The target is a DUF2690 domain-containing protein from Streptomyces.

Target sequence: MLKDVPSCGDYPEIGGTLAGAENNTSCGDGTEPNSTGAWTAKSTTVFGRTVELRYNSTTQCAWGRIVGGAPGDEIWVDRSADGGETWSPMLGFTTITSGNDAYTTQWNDAGLVMRACGTNGPGGAIECTGWF

Starting nanobody, numbered sequentially like the target: QVQLQESGGGLVQAGGSLRLSCAASGRTDSIITMAWFRQTPGKEREFVAAINMEVGFKLYADSVKGRLTISRGNAKNTVSLQMNVLKPDDTAVYYCAASTLADGEVKDYWGQGTQVTVSS

This is the structural model for those sequences.
Amino acid sequence: MLKDVPSCGDYPEIGGTLAGAENNTSCGDGTEPNSTGAWTAKSTTVFGRTVELRYNSTTQCAWGRIVGGAPGDEIWVDRSADGGETWSPMLGFTTITSGNDAYTTQWNDAGLVMRACGTNGPGGAIECTGWF
Amino acid sequence: QVQLQESGGGLVQAGGSLRLSCAASGRTDSIITMAWFRQTPGKEREFVAAINMEVGFKLYADSVKGRLTISRGNAKNTVSLQMNVLKPDDTAVYYCAASTLADGEVKDYWGQGTQVTVSS
Repeated sequence: MLKDVPSCGDYPEIGGTLAGAENNTSCGDGTEPNSTGAWTAKSTTVFGRTVELRYNSTTQCAWGRIVGGAPGDEIWVDRSADGGETWSPMLGFTTITSGNDAYTTQWNDAGLVMRACGTNGPGGAIECTGWF
Repeated sequence: QVQLQESGGGLVQAGGSLRLSCAASGRTDSIITMAWFRQTPGKEREFVAAINMEVGFKLYADSVKGRLTISRGNAKNTVSLQMNVLKPDDTAVYYCAASTLADGEVKDYWGQGTQVTVSS
């Protein structure tokens, strides 16, 4: 923790202990999400679309999901090692090709923070969840 | 495994234009995105623009939308930042960044930065 991001023990009840994030051998970056037991850690909306950051506590992988959209809408995730000051942008970039939902590949979130971002189409509005 | 070299910085009058370039070398086939961040002394780095190298999808910070344009450059694994209608507030060190995916792991790489100074 190099900036104003809380150190271990400052806000323990919002995410449990930092020690619970020590093993990530089952999460490879850019792989198909393991949705068994996954939950929505953060969400937002963009013109009626729901944009979600999905998280699996067992693997500590996260991925983006967009629902209630339309073909052409986009979803991706950003990942940061410094609490959101800088980030790896547009991981798992995915477009809805048919139907009204899509999801990204999954990415390691152990010891990091991620957010999901979605659009109402190319050149449209962009909304991102908070960092998790 | 990836080295980034920025170029094109310099001094320019307000309202002027400048074109930055960033060239990647090394294991460049693993690059998935490239981006520009900038930093003024005493402040944190600020996102400017990013491009997905596979599909060409582009993102911009609200503060630069419509004035700055990121694109893939002429050379392989090069990106440029066309900067138009420059303001004194655009004065900063501009850093190129690349995110790679190889061997199941994303890694981030940074260039050393190039100074852009916009005089009033």

The structures are computed, and every statement about binding is a prediction drawn from them rather than a measurement.

The first mutant changes M to W at position 53, in the binder's CDR2, where methionine makes no steady contact with the target. For this binder, the mutation is predicted to hinder binding. Tryptophan finds no steady partner either, and the binder's T33 loses its packing against target M90. The bulky ring may disturb neighboring residues indirectly. The starting design remains the template, the best design so far and the one on which each mutant is built.

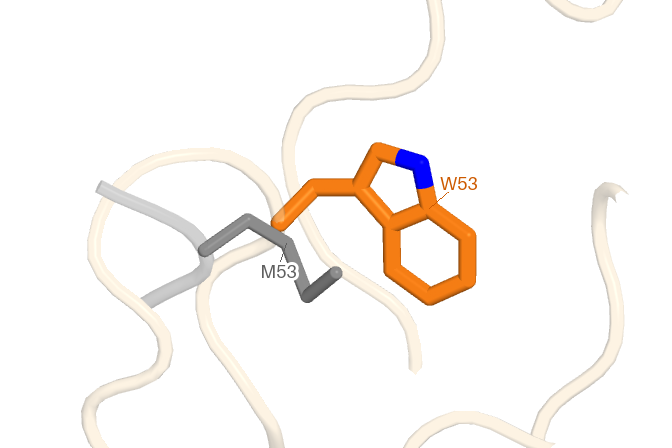
M to W at position 53, with no target residue close enough to draw; close-ups show the old side chain in gray, the new one in orange and target residues in blue. Throughout, dashed lines are the polar contacts of just the one model drawn; some don't hold up in repeat predictions, and the text doesn't count them.

Also in CDR2, the binder's L59 rests against target W76 and M90, and the next mutation is L to F at position 59. For this variant, predicted binding deteriorates sharply. No reliable pose emerges, so there are no new contacts to interpret. A rigid ring may be hard to accommodate in this particular template, but that is a guess.

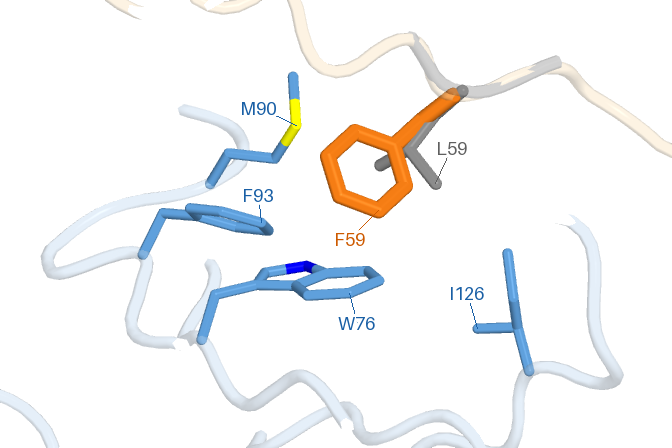
L to F at position 59, laid onto the earlier design's pose, with target W76, M90, F93 and I126.

V to S at position 55 replaces a CDR2 valine that packs against F93, in a target loop. Engineered into the template, the mutation loosens modelled binding. Serine only grazes F93. A small polar side chain probably covers the aromatic ring less well than valine's methyl groups do.

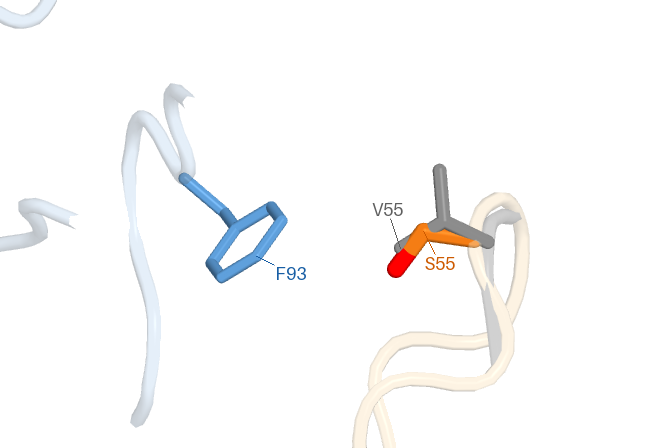
V to S at position 55, beside target F93.

Next comes A to V at position 35, in CDR1, where alanine just brushes target P89. This mutant is predicted to bind far more weakly than the template. Valine does pack against P89, but the binder's T33 loses its hydrogen bond to that proline's backbone. The added bulk may shift the target loop, so that the new contact comes at the expense of an existing one.

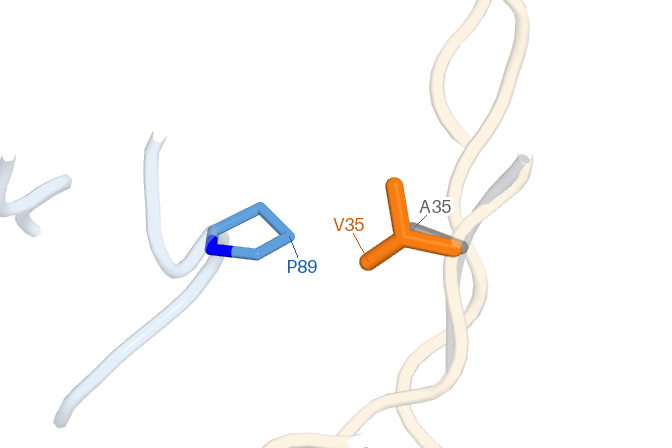
A to V at position 35, with the old binder laid onto the new pose and target P89 shown.

L to Y at position 59 returns to the leucine lying against target W76 and M90. For this binder, the change is expected to hinder binding severely. Tyrosine keeps both partners and reaches target I126, while the binder's N52 loses contact with M90. The longer side chain may unsettle the packing around M90, although the contacts hardly explain so large a drop.

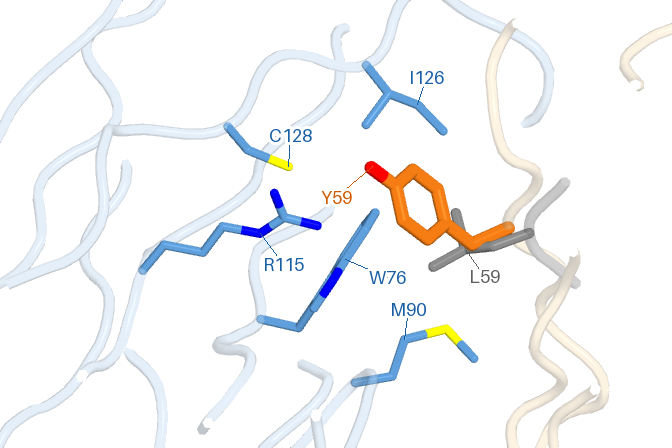
L to Y at position 59, among target W76, M90, R115, I126 and C128.

L to G at position 59 removes the side chain that meets target W76 and M90 altogether. For the glycine variant, predicted binding falls steeply, and the model cannot place the binder with confidence. Glycine presumably leaves this hydrophobic patch uncovered, and it may also make the binder's backbone more flexible.

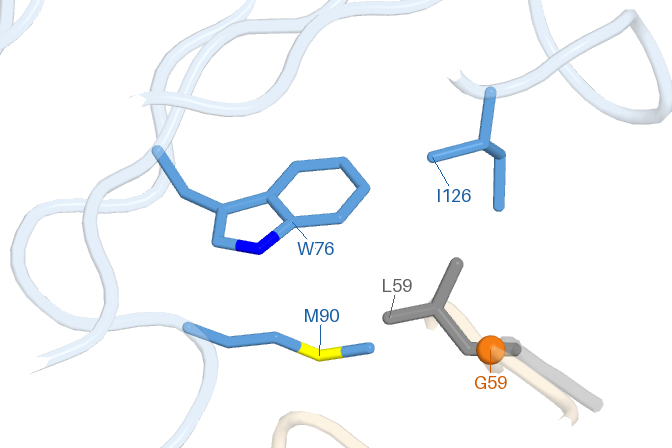
L to G at position 59, with target W76, M90 and I126.

In CDR1, I to V at position 32 shortens a residue that only lightly touches target L91. Introduced into the template, the mutation greatly loosens computed binding. Valine still skims L91, while the binder's L59 gains contact with target I126 and its N52 loses target M90. These shifts do not account well for the penalty; perhaps isoleucine helps hold CDR1 in shape.

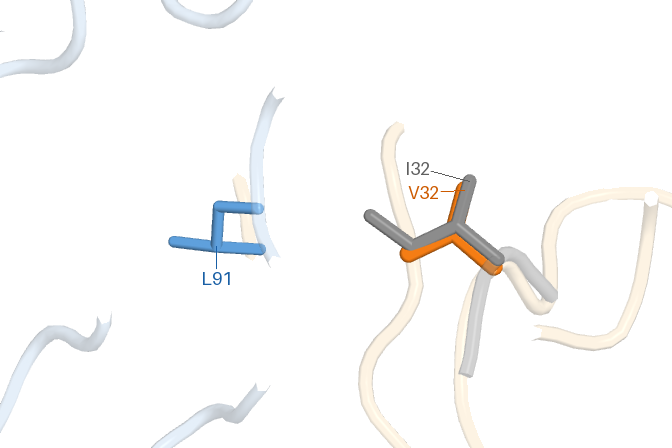
I to V at position 32, near target L91.

V to F at position 55 puts an aromatic ring where the binder's valine meets target F93. This mutant is predicted to bind much more weakly than the template, and it yields no trustworthy pose. Aromatic rings can pack well together, but only with enough room and a suitable angle. Taken with the serine mutant, the result suggests that this position prefers a compact hydrophobic residue.

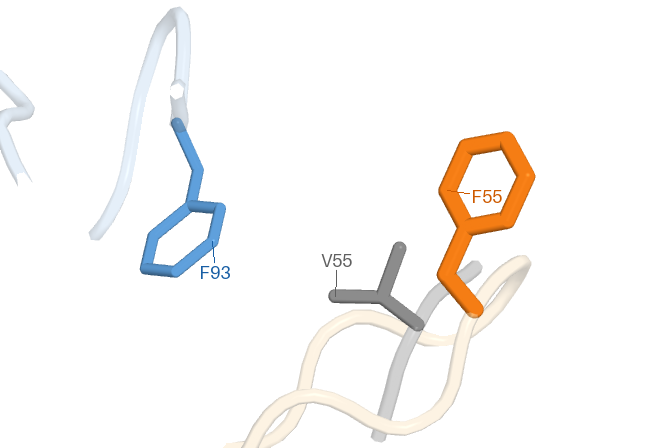
V to F at position 55, beside target F93.

The binder's T33, in CDR1, hydrogen-bonds to the backbone of target P89 and packs against P89 and M90. The mutation here is T to S at position 33. For this binder, it is predicted to help binding. Serine keeps the hydrogen bond and the P89 packing but gives up M90, and S99 in the binder's CDR3 now meets target S88. Dropping the methyl group while keeping the hydroxyl may let the target loop settle more comfortably. This mutant becomes the template.

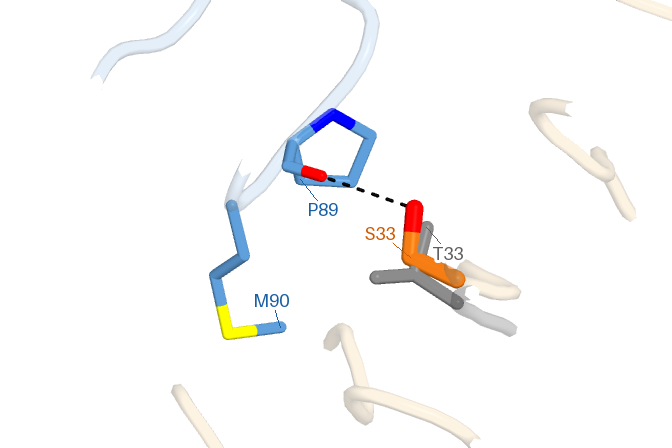
T to S at position 33, with target P89 and M90.

V to L at position 106 alters a CDR3 residue that packs against target D29 and W107 and hydrogen-bonds to D29 through its backbone. For the leucine variant, modelled binding improves. Leucine retains those interactions, adds packing against target R79 and L91, and gains a backbone hydrogen bond to R79. Because it branches farther from the backbone, it probably reaches into space that valine leaves unfilled. The template now carries both S33 and L106.

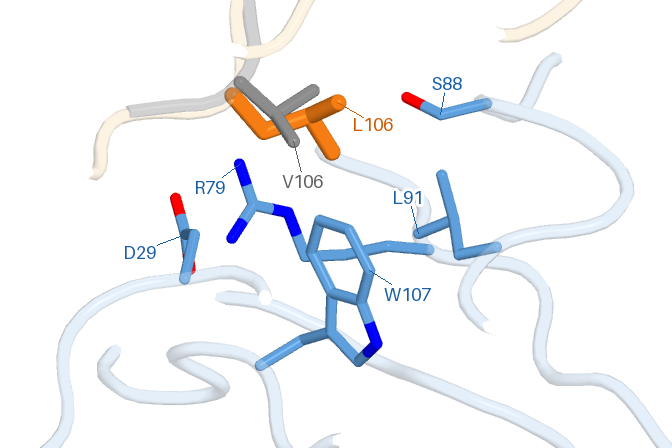
V to L at position 106, among target D29, R79, S88, L91 and W107.

Nearby in CDR3, G to A at position 104 adds a methyl group to a residue whose backbone hydrogen-bonds with that of target D29. Engineered into the template, the mutation roughly preserves predicted binding. The hydrogen bond survives and alanine touches target G28, but the binder's I32 loses its contact with target W107, and L106 loses its bond to target R79. The gain and losses may offset each other. The template keeps glycine.

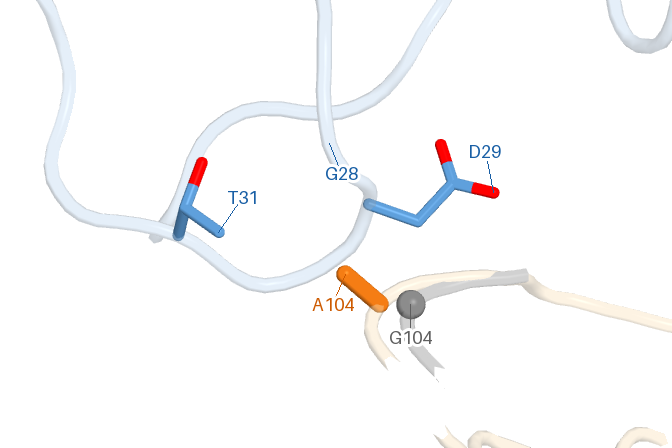
G to A at position 104, with target G28, D29 and T31.

L to I at position 106 swaps in an isomer of the leucine that packs against target D29, R79, L91 and W107 and forms backbone hydrogen bonds to D29 and R79. This mutant is expected to bind far more weakly than the template. Isoleucine keeps the same packing partners, but the R79 bond disappears and the binder's S33 no longer packs against target P89. The alanine mutant at 104 lost that bond at little cost, so shape is a likelier explanation. Like valine, isoleucine branches right next to the backbone, which may suit this spot poorly.

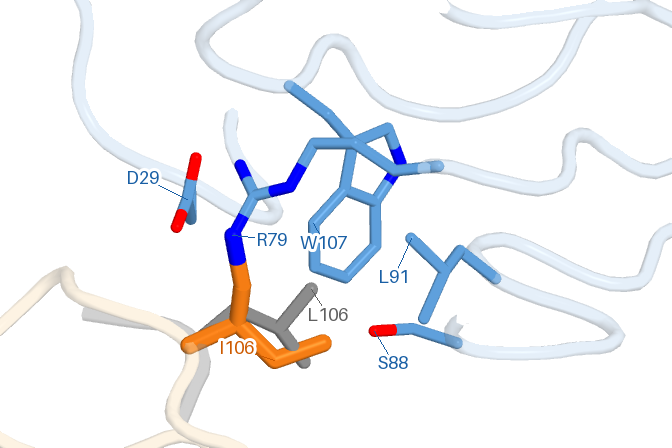
L to I at position 106, among target D29, R79, S88, L91 and W107.

A to I at position 35 enlarges the CDR1 alanine that sits just within reach of target P89. For this binder, the mutation hinders computed binding. Isoleucine packs against P89, while the binder's L106 loses its backbone hydrogen bond to target R79. As with valine here, extra bulk against the proline appears to disturb the fit elsewhere.

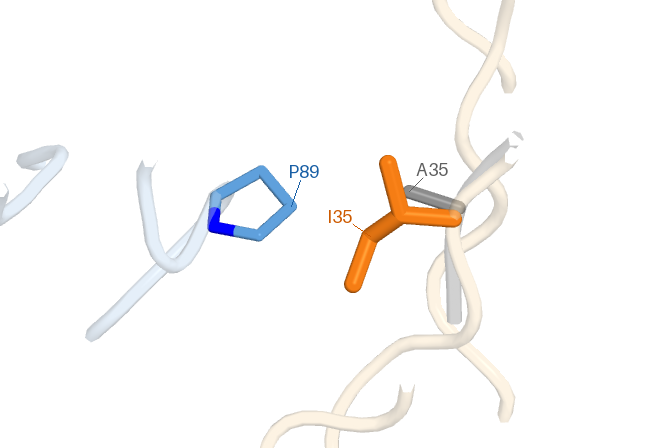
A to I at position 35, beside target P89.

In CDR2, the binder's F57 lies across target E74, W76, M90 and F93, and the next mutant changes F to N at position 57. For this variant, predicted binding persists about unchanged. Asparagine still packs against F93, loses W76 and M90, and forms a hydrogen bond to E74. Its amide is a natural partner for a carboxylate, which may compensate for the lost hydrophobic surface. Phenylalanine stays in the template.

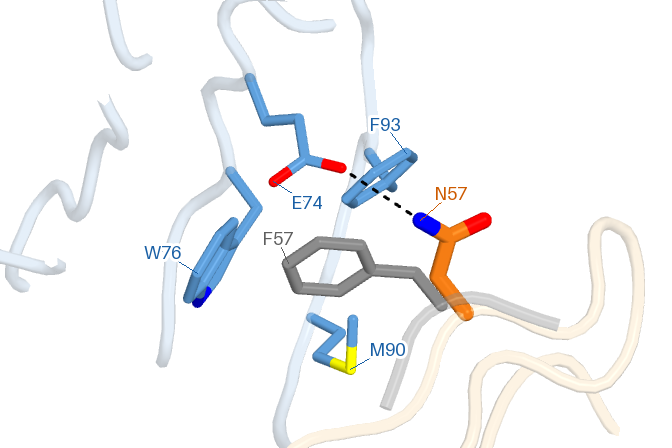
F to N at position 57, with target E74, W76, M90 and F93.

S to R at position 33 replaces the serine that packs against target P89 and hydrogen-bonds to its backbone. Placed in the template, the mutation drastically loosens modelled binding, and no convincing pose is found. A long, charged side chain probably cannot fit where a small hydroxyl approaches the target's backbone so closely.

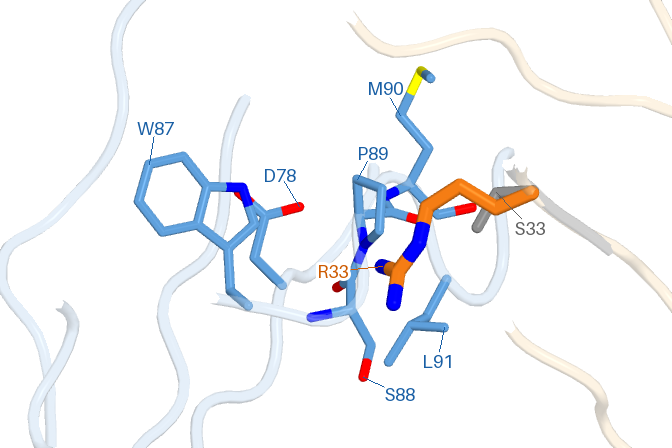
S to R at position 33, laid onto the earlier design's pose, with target D78, W87, S88, P89, M90 and L91.

S to W at position 33 puts a large, uncharged ring in place of the same serine, with its hydrogen bond and packing at target P89. This mutant is predicted to bind far more weakly than the template and has no dependable pose. Since arginine and tryptophan fare alike, and even threonine trails serine, limited room is the likely common cause.

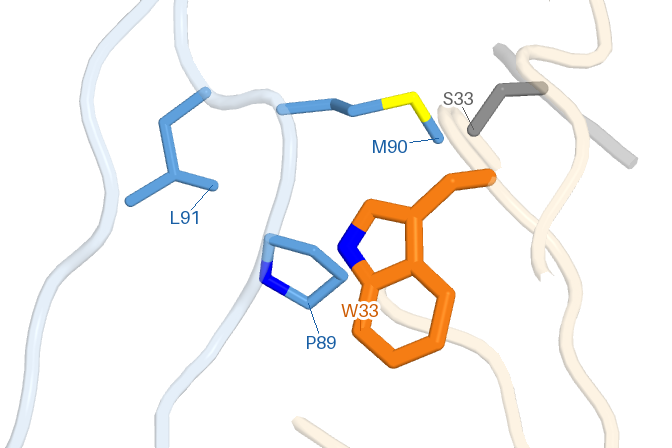
S to W at position 33, with target P89, M90 and L91.

L to F at position 59 now appears in the template carrying S33 and L106, where leucine still contacts target W76 and M90. For this binder, the mutation is predicted to be about neutral for binding. Phenylalanine keeps M90 and trades W76 for target I126. The binder's F57 also reaches I126, while L106 loses its bond to target R79. The same mutation was very costly in the starting design, so its effect seems to depend on the rest of the binder, though neither intervening mutation can be singled out. Leucine is retained.

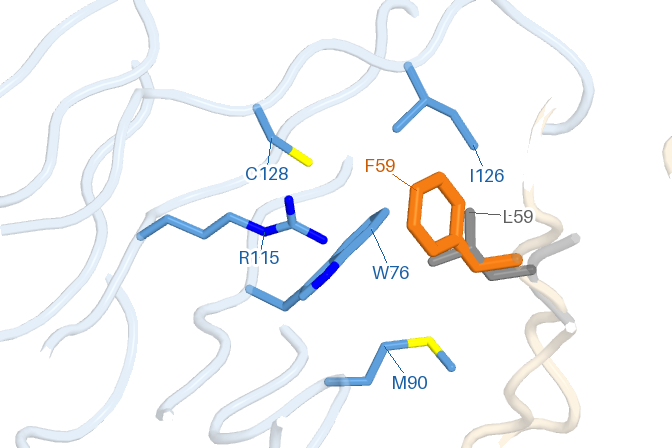
L to F at position 59, among target W76, M90, R115, I126 and C128.

The best design overall carries T to S at position 33 and V to L at position 106. It is predicted to bind far better than the starting nanobody, with a confidently modelled interface.

Final sequence: QVQLQESGGGLVQAGGSLRLSCAASGRTDSIISMAWFRQTPGKEREFVAAINMEVGFKLYADSVKGRLTISRGNAKNTVSLQMNVLKPDDTAVYYCAASTLADGELKDYWGQGTQVTVSS

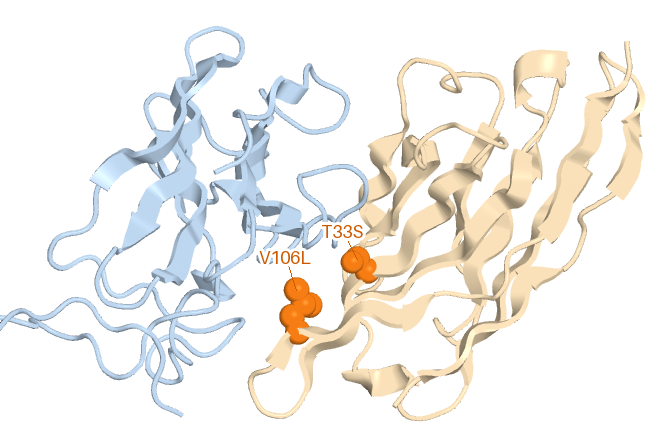
The final complex, with the target in pale blue, the binder in pale orange and the side chains that differ from the start as orange spheres.

The predictions favor a binder that fits closely around the target loop running from E85 to F93. Opposite target P89, they prefer small residues: serine at binder position 33, whose hydroxyl reaches the proline's backbone, and alanine at 35. In CDR3, they favor leucine at 106, against target D29, R79, L91 and W107, while glycine or alanine at 104 maintains the backbone bond to D29. Isoleucine at 32, near target L91 and W107, is preferred over valine.

Against the target's hydrophobic W76, M90 and F93, the predictions favor valine at binder position 55 and leucine at 59, with phenylalanine at 59 tolerated only in the improved template. Position 57 accepts either phenylalanine for packing or asparagine for a hydrogen bond to target E74. The binder's framework residues F37, E44, R45, F47 and W110 meet target E85 through W87, and its D108 hydrogen-bonds to target S88, but none of these was mutated, so their preferences are unknown.

The changes to avoid, by these predictions, are added bulk at binder positions 33 and 35, tryptophan at 53, serine or phenylalanine at 55, glycine or tyrosine at 59, and branching next to the backbone at 106. Several mutants gain a contact and still lose predicted affinity, so the modelled target appears to favor side chains that fill the available space without displacing their neighbors.